Client: Which surface of the target, a PAS domain-containing protein from Sulfitobacter, does this nanobody cover?

Target sequence: MYEHPKDPQNIVKLNDFHAHHSFSAIAQVEAYWEGLRQDRLLPKRSDIDPRGIEAALEYAFILERVAPGVARMRIAGSHLSDLMGMEVRGMPITAFLSTESRRRFSDTLEELFSTPAVGTLALRNETGAAEGRMVLLPLKSDMGDVTRMLGCFVTKGDIAADPCRFNIEDIQVRPLMAQQPVFDRAPQPPVADAPKAQRPVRQQCTDGGSVPYLRLVKSDS

Starting nanobody: QVQLVESGGGLVQAGGSLRLSCAASGRTFDDYAMGWFRRAPGKEREFVATIIASGGSTFYTDSVKGRFTISRDHAKNTVSLQMNSLRPEDTAVYYCAASEDNLFATRARWFDYWGQGTRVTVSA

Computed backbone of the complex, before any changes:
């Protein structure tokens, strides 16, 4: 019963709690991904079970690499849509970054895919009123290449504008294996729009009107 | 040619049972979440049940929990929906669907492949 001397640590924890509490979803997603890969270099996209990150789902998203340094959101939780004030499916992840931060983000993103590596970003919106944290965790596609990414993006503070854009304050890159070559041994061409079969008739979405429009507008609407 | 084909629909009295089956052809769906959605006349398509790629986790809309069971057979490339204690409110066209992503496997907009549907009518 001698806990009184810990009040200064409790006060420091309260300050840390304000910043740290906002980002517990990041820790959950990273811990889940780490436990999932175990002895493998990284997990497969299909290994992801939403029950393993249930409390973080609204902050979670999946990226598909469509070109060097360019990845689009295949699927995203509601927090990402709320930040942009619109549907974000198919949107490049760089849409959340300020113009000044996009090149650095894109270079980092390509490094995360090619090494492969885990990325952790500290972010701040352009007004300075909101901070963000993002983790980016590579995944193998069904073809075995590293062209998918599990991400989690959490913000704290006042979001005054739609779309909300962020500057990079810090990037940590944690290679999974030192000096490992990229999975460019797969002869499959880059699949900016193809690995998800875009069958206009068979790919009817009931509530997400944006998916069929991309293929259907080009081929048969 | 990728196809999802539903079967097992029909007319049944309230309290009865039906088993829907969905056969996938043209590709293996082992790495996909698969599920069932339904559309009652004049309504939007609604989530019924989903099973993720590994077959471990299942998700059900509240009105069918305890009555419906989703299962999959990877060797046959099929997904099934056992529907027990059927109610007139379960009357709908039932659609089989598949999604590459497991994360939001209860939202129709995240499903990429769809069957043509099989009709289930539950009479009072």
């Amino acid at each position: 019963m001698y806990e009184h001397p810990k009040d200064p640590q409790n006060i420091v924890k309260l300050n840390d709690f304000h910043a740290h509490h906002s980002f517990s979803a990041i820790a959950q997603v990273e811990a889940y991904w780490e436990g999932l890969r175990q002895d493998r270099l990284l997990p497969k996209r299909s290994d992801i079970d939403p029950r393993g990150i249930e409390a973080a789902l609204e902050y979670a998203f999946i990226l598909e690499r469509v070109a060097p340094g360019v990845a689009r959101m295949r699927i995203a939780g509601s927090h990402l849509s709320d930040l942009m004030g619109m549907e974000v499916r198919g949107m490049p992840i760089t849409a959340f970054l300020s113009t000044e931060s996009r090149r650095r983000f894109s270079d980092t993103l390509e490094e995360l895919f090619s090494t492969p590596a885990v990325g952790t970003l500290a972010l701040r919106n352009e007004t300075g009123a909101a901070e963000g944290r993002m983790v980016l965790l590579p995944l193998k596609s069904d073809m075995g290449d590293v062209t998918r990414m599990l991400g989690c993006f959490v913000t704290k503070g006042d979001i005054a504008a739609d779309p909300c854009r962020f500057n990079i304050e810090d990037i940590q890159v944690r290679p999974l294996m030192a000096q490992q070559p990229v999975f460019d041994r797969a002869p499959q061409p880059p699949v900016a729009d193809a690995p998800k079969a875009q069958r206009p008739v068979r790919q009817q979405c009931t509530d997400g009107g944006s998916v069929p429009y991309l293929r259907l507008v080009k081929s048969d609407s | 040619q990728v196809q999802l084909v539903e079967s097992g629909g029909g007319l049944v009295q309230a309290g009865g049972s039906l088993r829907l089956s969905c056969a996938a052809s043209g590709r293996t769906f082992d790495d996909y979440a698969m599920g069932w959605f339904r559309r009652a006349p004049g309504k939007e398509r609604e989530f019924v049940a989903t099973i993720i790629a590994s077959g471990g986790s299942t998700f059900y809309t509240d009105s069918v929990k305890g009555r419906f069971t989703i299962s999959r057979d990877h060797a046959k490339n099929t997904v099934s929906l056992q529907m027990n204690s059927l109610r007139p409110e379960d009357t709908a066209v039932y659609y089989c669907a598949a999604s590459e992503d497991n994360l939001f496997a209860t939202r129709a907009r995240w499903f990429d492949y769809w069957g043509q549907g099989t009709r289930v009518t539950v009479s009072a």

Consultant: It covers a patch of helix, strand and loop. The target offers hydrophobic side chains there, including I48, P50, L57, I62 and I75, along with basic R45, R51, R74, R89 and R148 and acidic D49, E87 and D142. Numbering runs sequentially along each chain, without an antibody scheme. The structures and every shift in binding are computed predictions, and none has been confirmed by measurement.

Client: The binder's D31, in CDR1, forms a salt bridge with target K44, hydrogen-bonds to R45 and S46, and lies against D142. Its E100, in CDR3, pairs with target R45, R74 and R148. Should D31R+E100Y go into the affinity-maturation round?

Consultant: No; it is predicted to undermine binding severely, so the starting design remains our reference, the best so far. The variant has no reliable pose from which to read contacts. Removing acids and adding an arginine beside so many basic target residues is plausibly unfavorable, but neither replacement can be blamed alone.

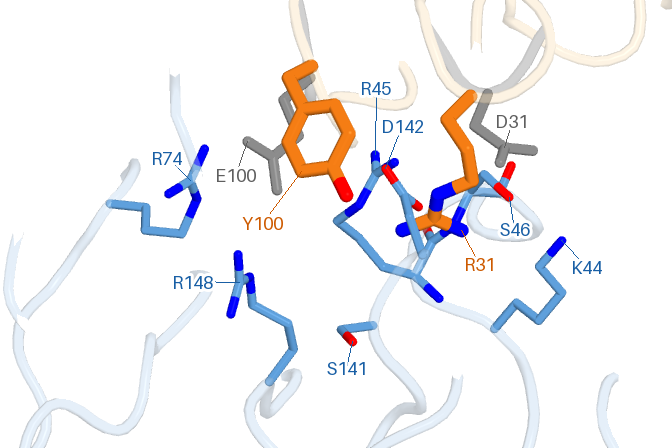
D31R+E100Y laid onto the reference pose near target K44, R45, R74, D142 and R148, with old side chains gray, new ones orange and target residues blue. These views use one predicted model apiece and draw its polar contacts as dashes; the description keeps to bonds found in a majority of the models.

Client: The binder's Y113, in CDR3, has no steady contact with the target. Would Y113D make the binder better?

Consultant: Probably not; predicted binding looks unchanged, and the reference stays. The aspartate finds no lasting partner either, which may be why it matters so little. Binder E100 stops resting against target R74, at no evident cost.

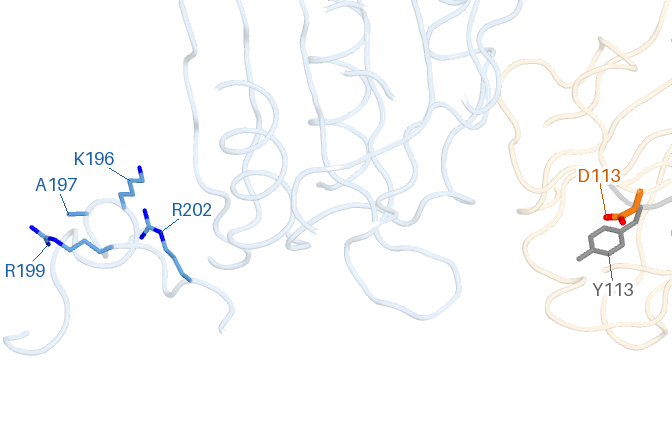
Y113D, shown with target K196, A197, R199 and R202.

Client: Take the binder's D31 again, bridged to target K44 and close to D142. Were the binder to carry D31S, how would it fare?

Consultant: Likely better than the reference, by prediction, so D31S is carried forward. Serine gives up the salt bridge, keeps the backbone hydrogen bond to target R45, and adds hydrogen bonds to R45 and D142. Elsewhere, binder S54 engages target D47, while binder S57 slips off target R51. The likely benefit is that repulsion between neighboring acids gives way to a hydrogen bond.

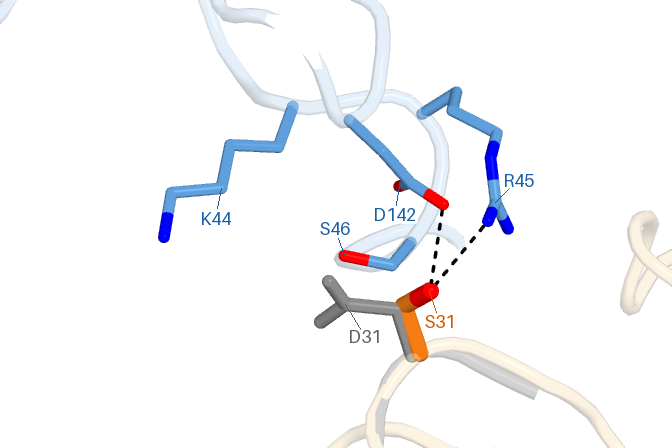
D31S, shown with target K44, R45, S46 and D142.

Client: In CDR3, the binder's W110 rests against target I75 and R89. Is the W110Y variant an upgrade or a downgrade?

Consultant: A predicted upgrade, and it joins D31S in the reference. Tyrosine keeps that packing and adds a hydrogen bond to the backbone of target A76. The site seems to suit an aromatic ring tipped with a hydroxyl that can reach the strand.

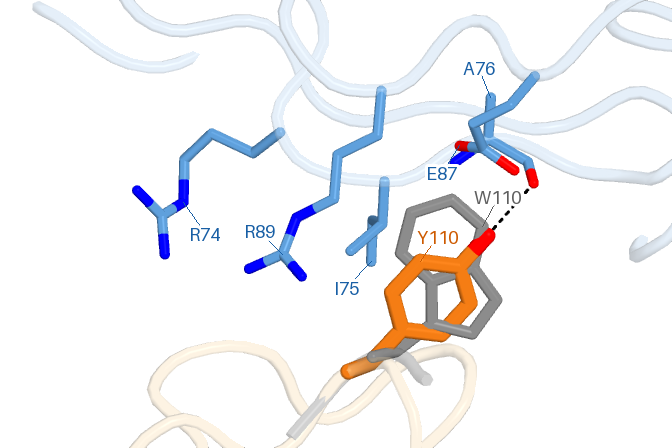
W110Y, shown with target I75, A76 and R89.

Client: The binder's N102, also in CDR3, hydrogen-bonds to the backbone of target S46 and I48. Should N102G go into the maturation round?

Consultant: No; it is expected to weaken binding greatly. Glycine loses those bonds and only grazes target P50. The asparagine amide probably pins CDR3 to the target's main chain, and glycine may also loosen the loop.

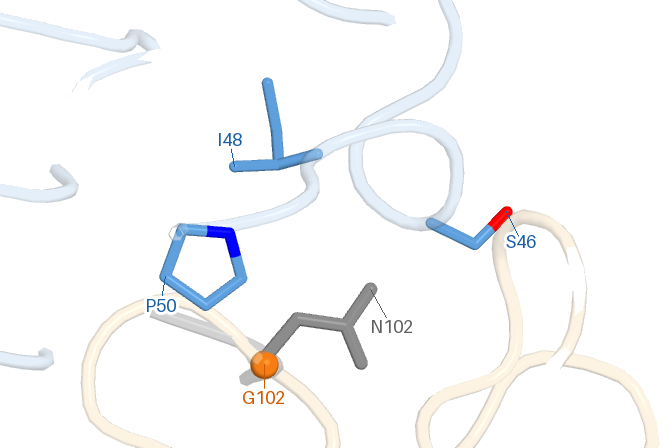
N102G, shown with target S46, I48 and P50.

Client: Binder S31 hydrogen-bonds to target R45 and D142. Binder R109, in CDR3, makes a salt bridge with target E87 and a backbone hydrogen bond to R89. Would S31D+R109S improve the binder?

Consultant: Probably not; it looks worse in the prediction and is left out. Aspartate regains target K44 but again puts a negative charge by D142, while the new serine loses E87 and merely brushes R89. The binder also loses S54's contact with target D47 and E100's salt bridge with target R45. The earlier D31S result suggests that the reversal contributes, but the cost of R109S is not isolated.

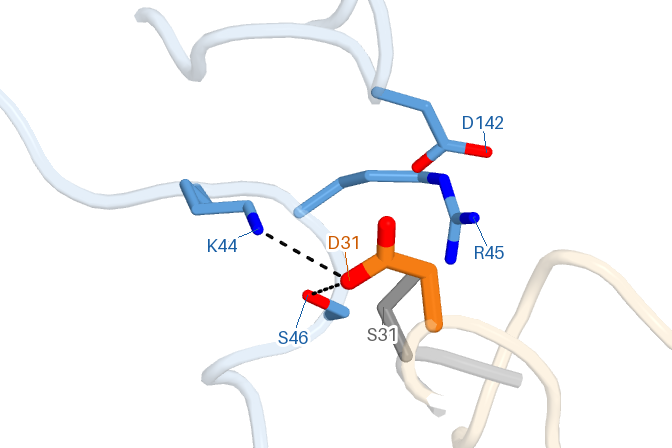
S31D, with the reference binder laid onto the variant's pose, near target K44, R45, S46 and D142.

Client: The binder's F104, in CDR3, lies against target L57, I75, A76 and G77. How would a binder carrying F104T fare?

Consultant: Likely far worse than the reference, according to the prediction, so phenylalanine stays. No dependable pose emerges. A small, polar threonine presumably cannot cover the hydrophobic surface that the ring spans.

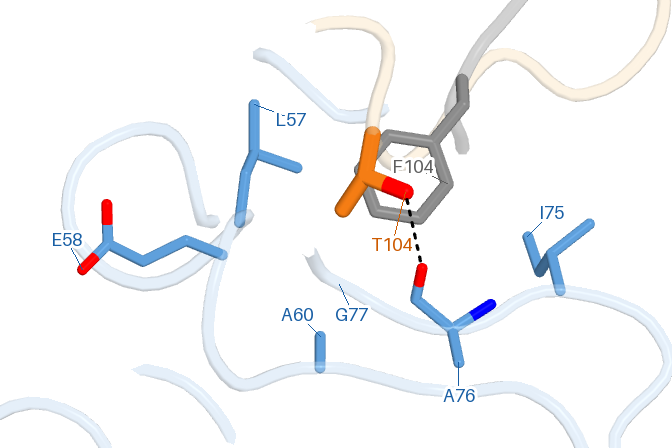
F104T, shown with target L57, I75, A76 and G77.

Client: In CDR2, the binder's I52 leans on target D49. Is I52G an upgrade or a downgrade?

Consultant: A large predicted downgrade, so it is not kept, and the variant cannot be placed with confidence. That modest contact hardly explains such a loss. Isoleucine may also support the shape of the binding loops, which glycine could not do.

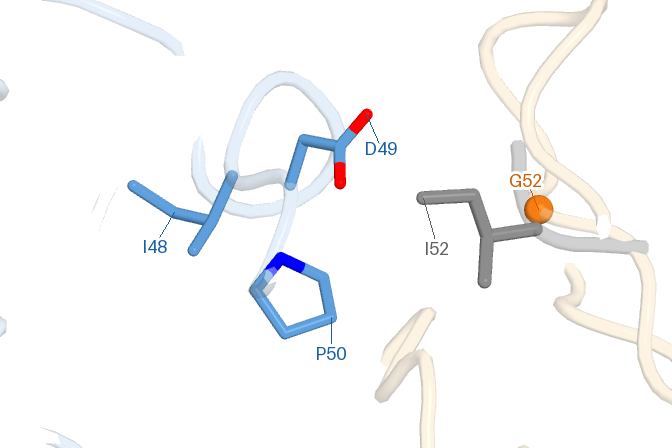
I52G laid onto the reference pose near target I48, D49 and P50.

Client: Binder S31 bonds to target R45 and D142, while binder D101, in CDR3, forms a salt bridge with target R74 and touches I75. Does S31L+D101R belong in the maturation round?

Consultant: No; computed binding falls sharply, and the reference stands. With no trustworthy pose, the reasons are inferences: leucine cannot make serine's side-chain hydrogen bonds, and arginine would face a like charge at target R74. Either or both could be responsible.

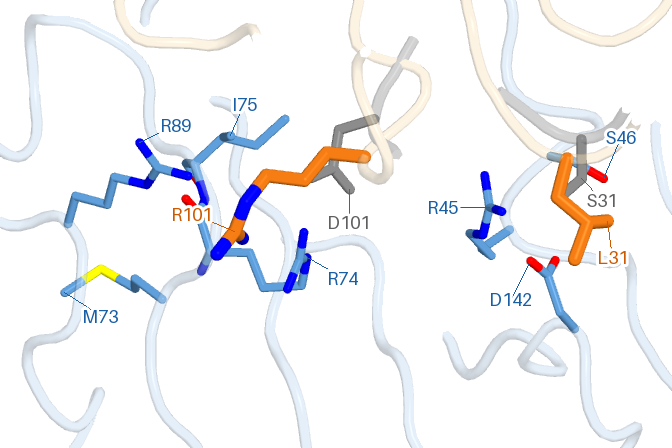
S31L+D101R laid onto the reference pose near target R45, R74, I75 and D142.

Client: Neither G56 in the binder's CDR2 nor F111 in its CDR3 touches the target consistently. Would G56R+F111M make the binder better?

Consultant: Probably, yes; modelled binding improves, and both replacements enter the reference. The arginine has no steady partner, and the methionine only skims target R89. Binder I52 gains packing against target P50, while binder S54 lets go of target D47. These contacts do not clearly explain the gain, and neither replacement can take the credit alone.

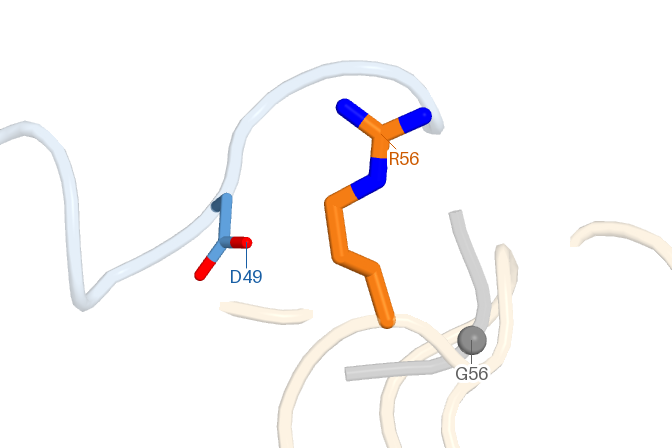
G56R, shown with target D49.

Client: Binder N102 holds the backbone of target S46 and I48, and its CDR3 neighbor L103 now nestles among target I48, P50, I53, I62 and I75. Were the binder to carry N102Q+L103Q, how would it compare?

Consultant: It is predicted to fare far worse than the reference and is set aside. No convincing pose is available. The longer amide at 102 may overshoot its backbone partners, and the one at 103 would bring a polar group into a hydrophobic pocket, though the effects cannot be separated.

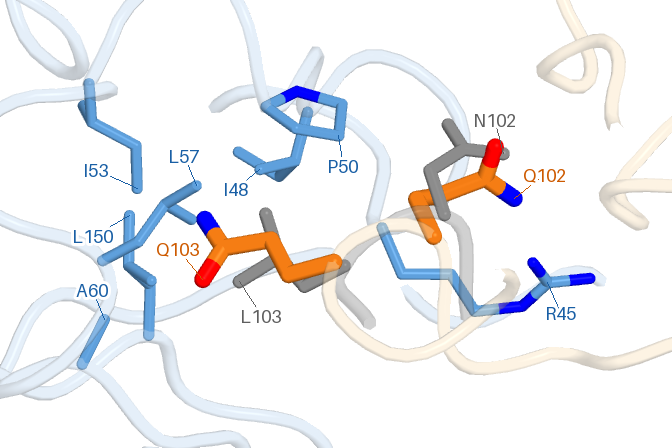
N102Q+L103Q laid onto the reference pose near target R45, I48, P50, I53 and L57.

Client: Consider binder L103 alone, in that pocket between target I48, I62 and their neighbors. Is L103Y an upgrade or a downgrade?

Consultant: A steep downgrade in predicted binding, so leucine remains. The pose is again uncertain. Tyrosine is probably too bulky for the pocket, and its hydroxyl may be costly to bury.

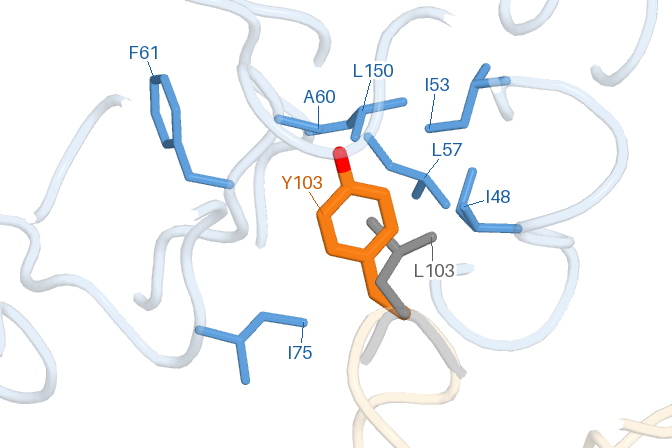
L103Y laid onto the reference pose near target I48, I53, L57, I75 and L150.

Client: Back at binder S31, with its hydrogen bonds to target R45 and D142, should S31N go into the maturation round?

Consultant: It is optional; predicted binding seems unaffected, and the reference keeps serine. Asparagine retains the backbone bond to target R45, hydrogen-bonds to D142, and sits against S46 and D142. That fits the idea that this position favors a compact, uncharged polar side chain.

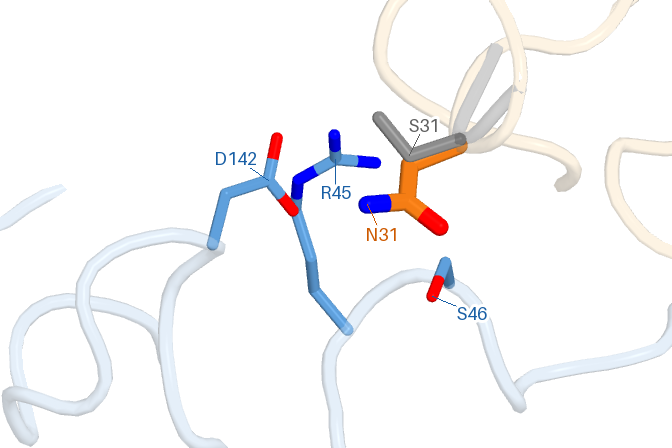
S31N, with the reference binder laid onto the variant's pose, near target R45, S46 and D142.

Client: The binder's F59, in CDR2, lies across target P50 and R51. Would F59D make the binder better?

Consultant: Probably not; computed binding looks about the same, so phenylalanine stays. Aspartate makes no stable contact, even with target R51. The ring's packing apparently contributes little, so a visible contact need not be an important one.

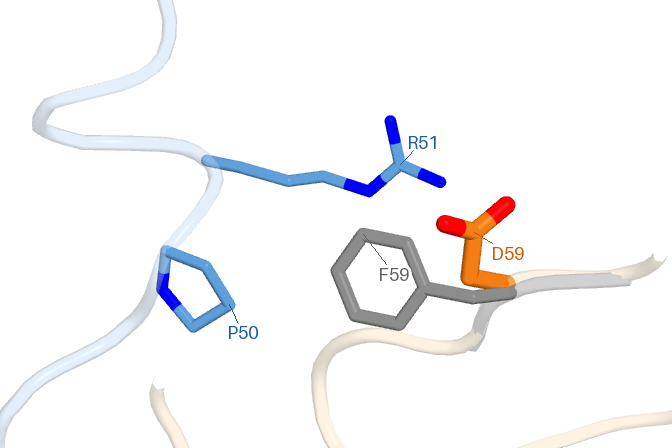
F59D, shown with target P50 and R51.

Client: Which design ranks highest overall?

Consultant: The one carrying D31S+G56R+W110Y+F111M. It is predicted to bind far better than the start, and its interface is modelled with confidence.

Final sequence: QVQLVESGGGLVQAGGSLRLSCAASGRTFDSYAMGWFRRAPGKEREFVATIIASGRSTFYTDSVKGRFTISRDHAKNTVSLQMNSLRPEDTAVYYCAASEDNLFATRARYMDYWGQGTRVTVSA

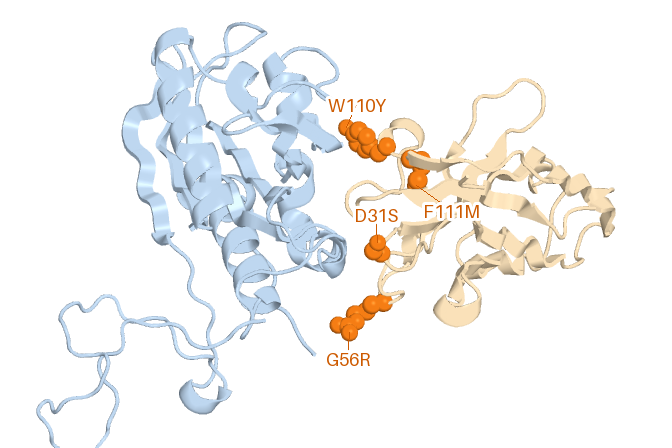
The whole final complex, with the target pale blue, the binder pale orange and the side chains of D31S+G56R+W110Y+F111M as orange spheres.

Client: What does this target want from a binder?

Consultant: The predictions favor an interface built on the binder's CDR3: asparagine at 102 to bond to the target's backbone, leucine at 103 to fit the hydrophobic pocket, phenylalanine at 104 to cover the adjoining surface, and tyrosine at 110 to pack and hydrogen-bond together. Around that core, binder E100, D101 and D112 meet target arginines, and binder R109 meets target E87, though no variant tests these charges singly.

Outside CDR3, the predictions favor serine or asparagine at binder position 31 and isoleucine at 52. Binder R56 and M111 are supported only as a pair, while positions 59 and 113 tolerate aspartate. The changes to avoid are an acid at 31, glycine at 52 or 102, a bulky ring at 103, a small polar residue at 104 and, more tentatively, positive charges facing the target's basic residues.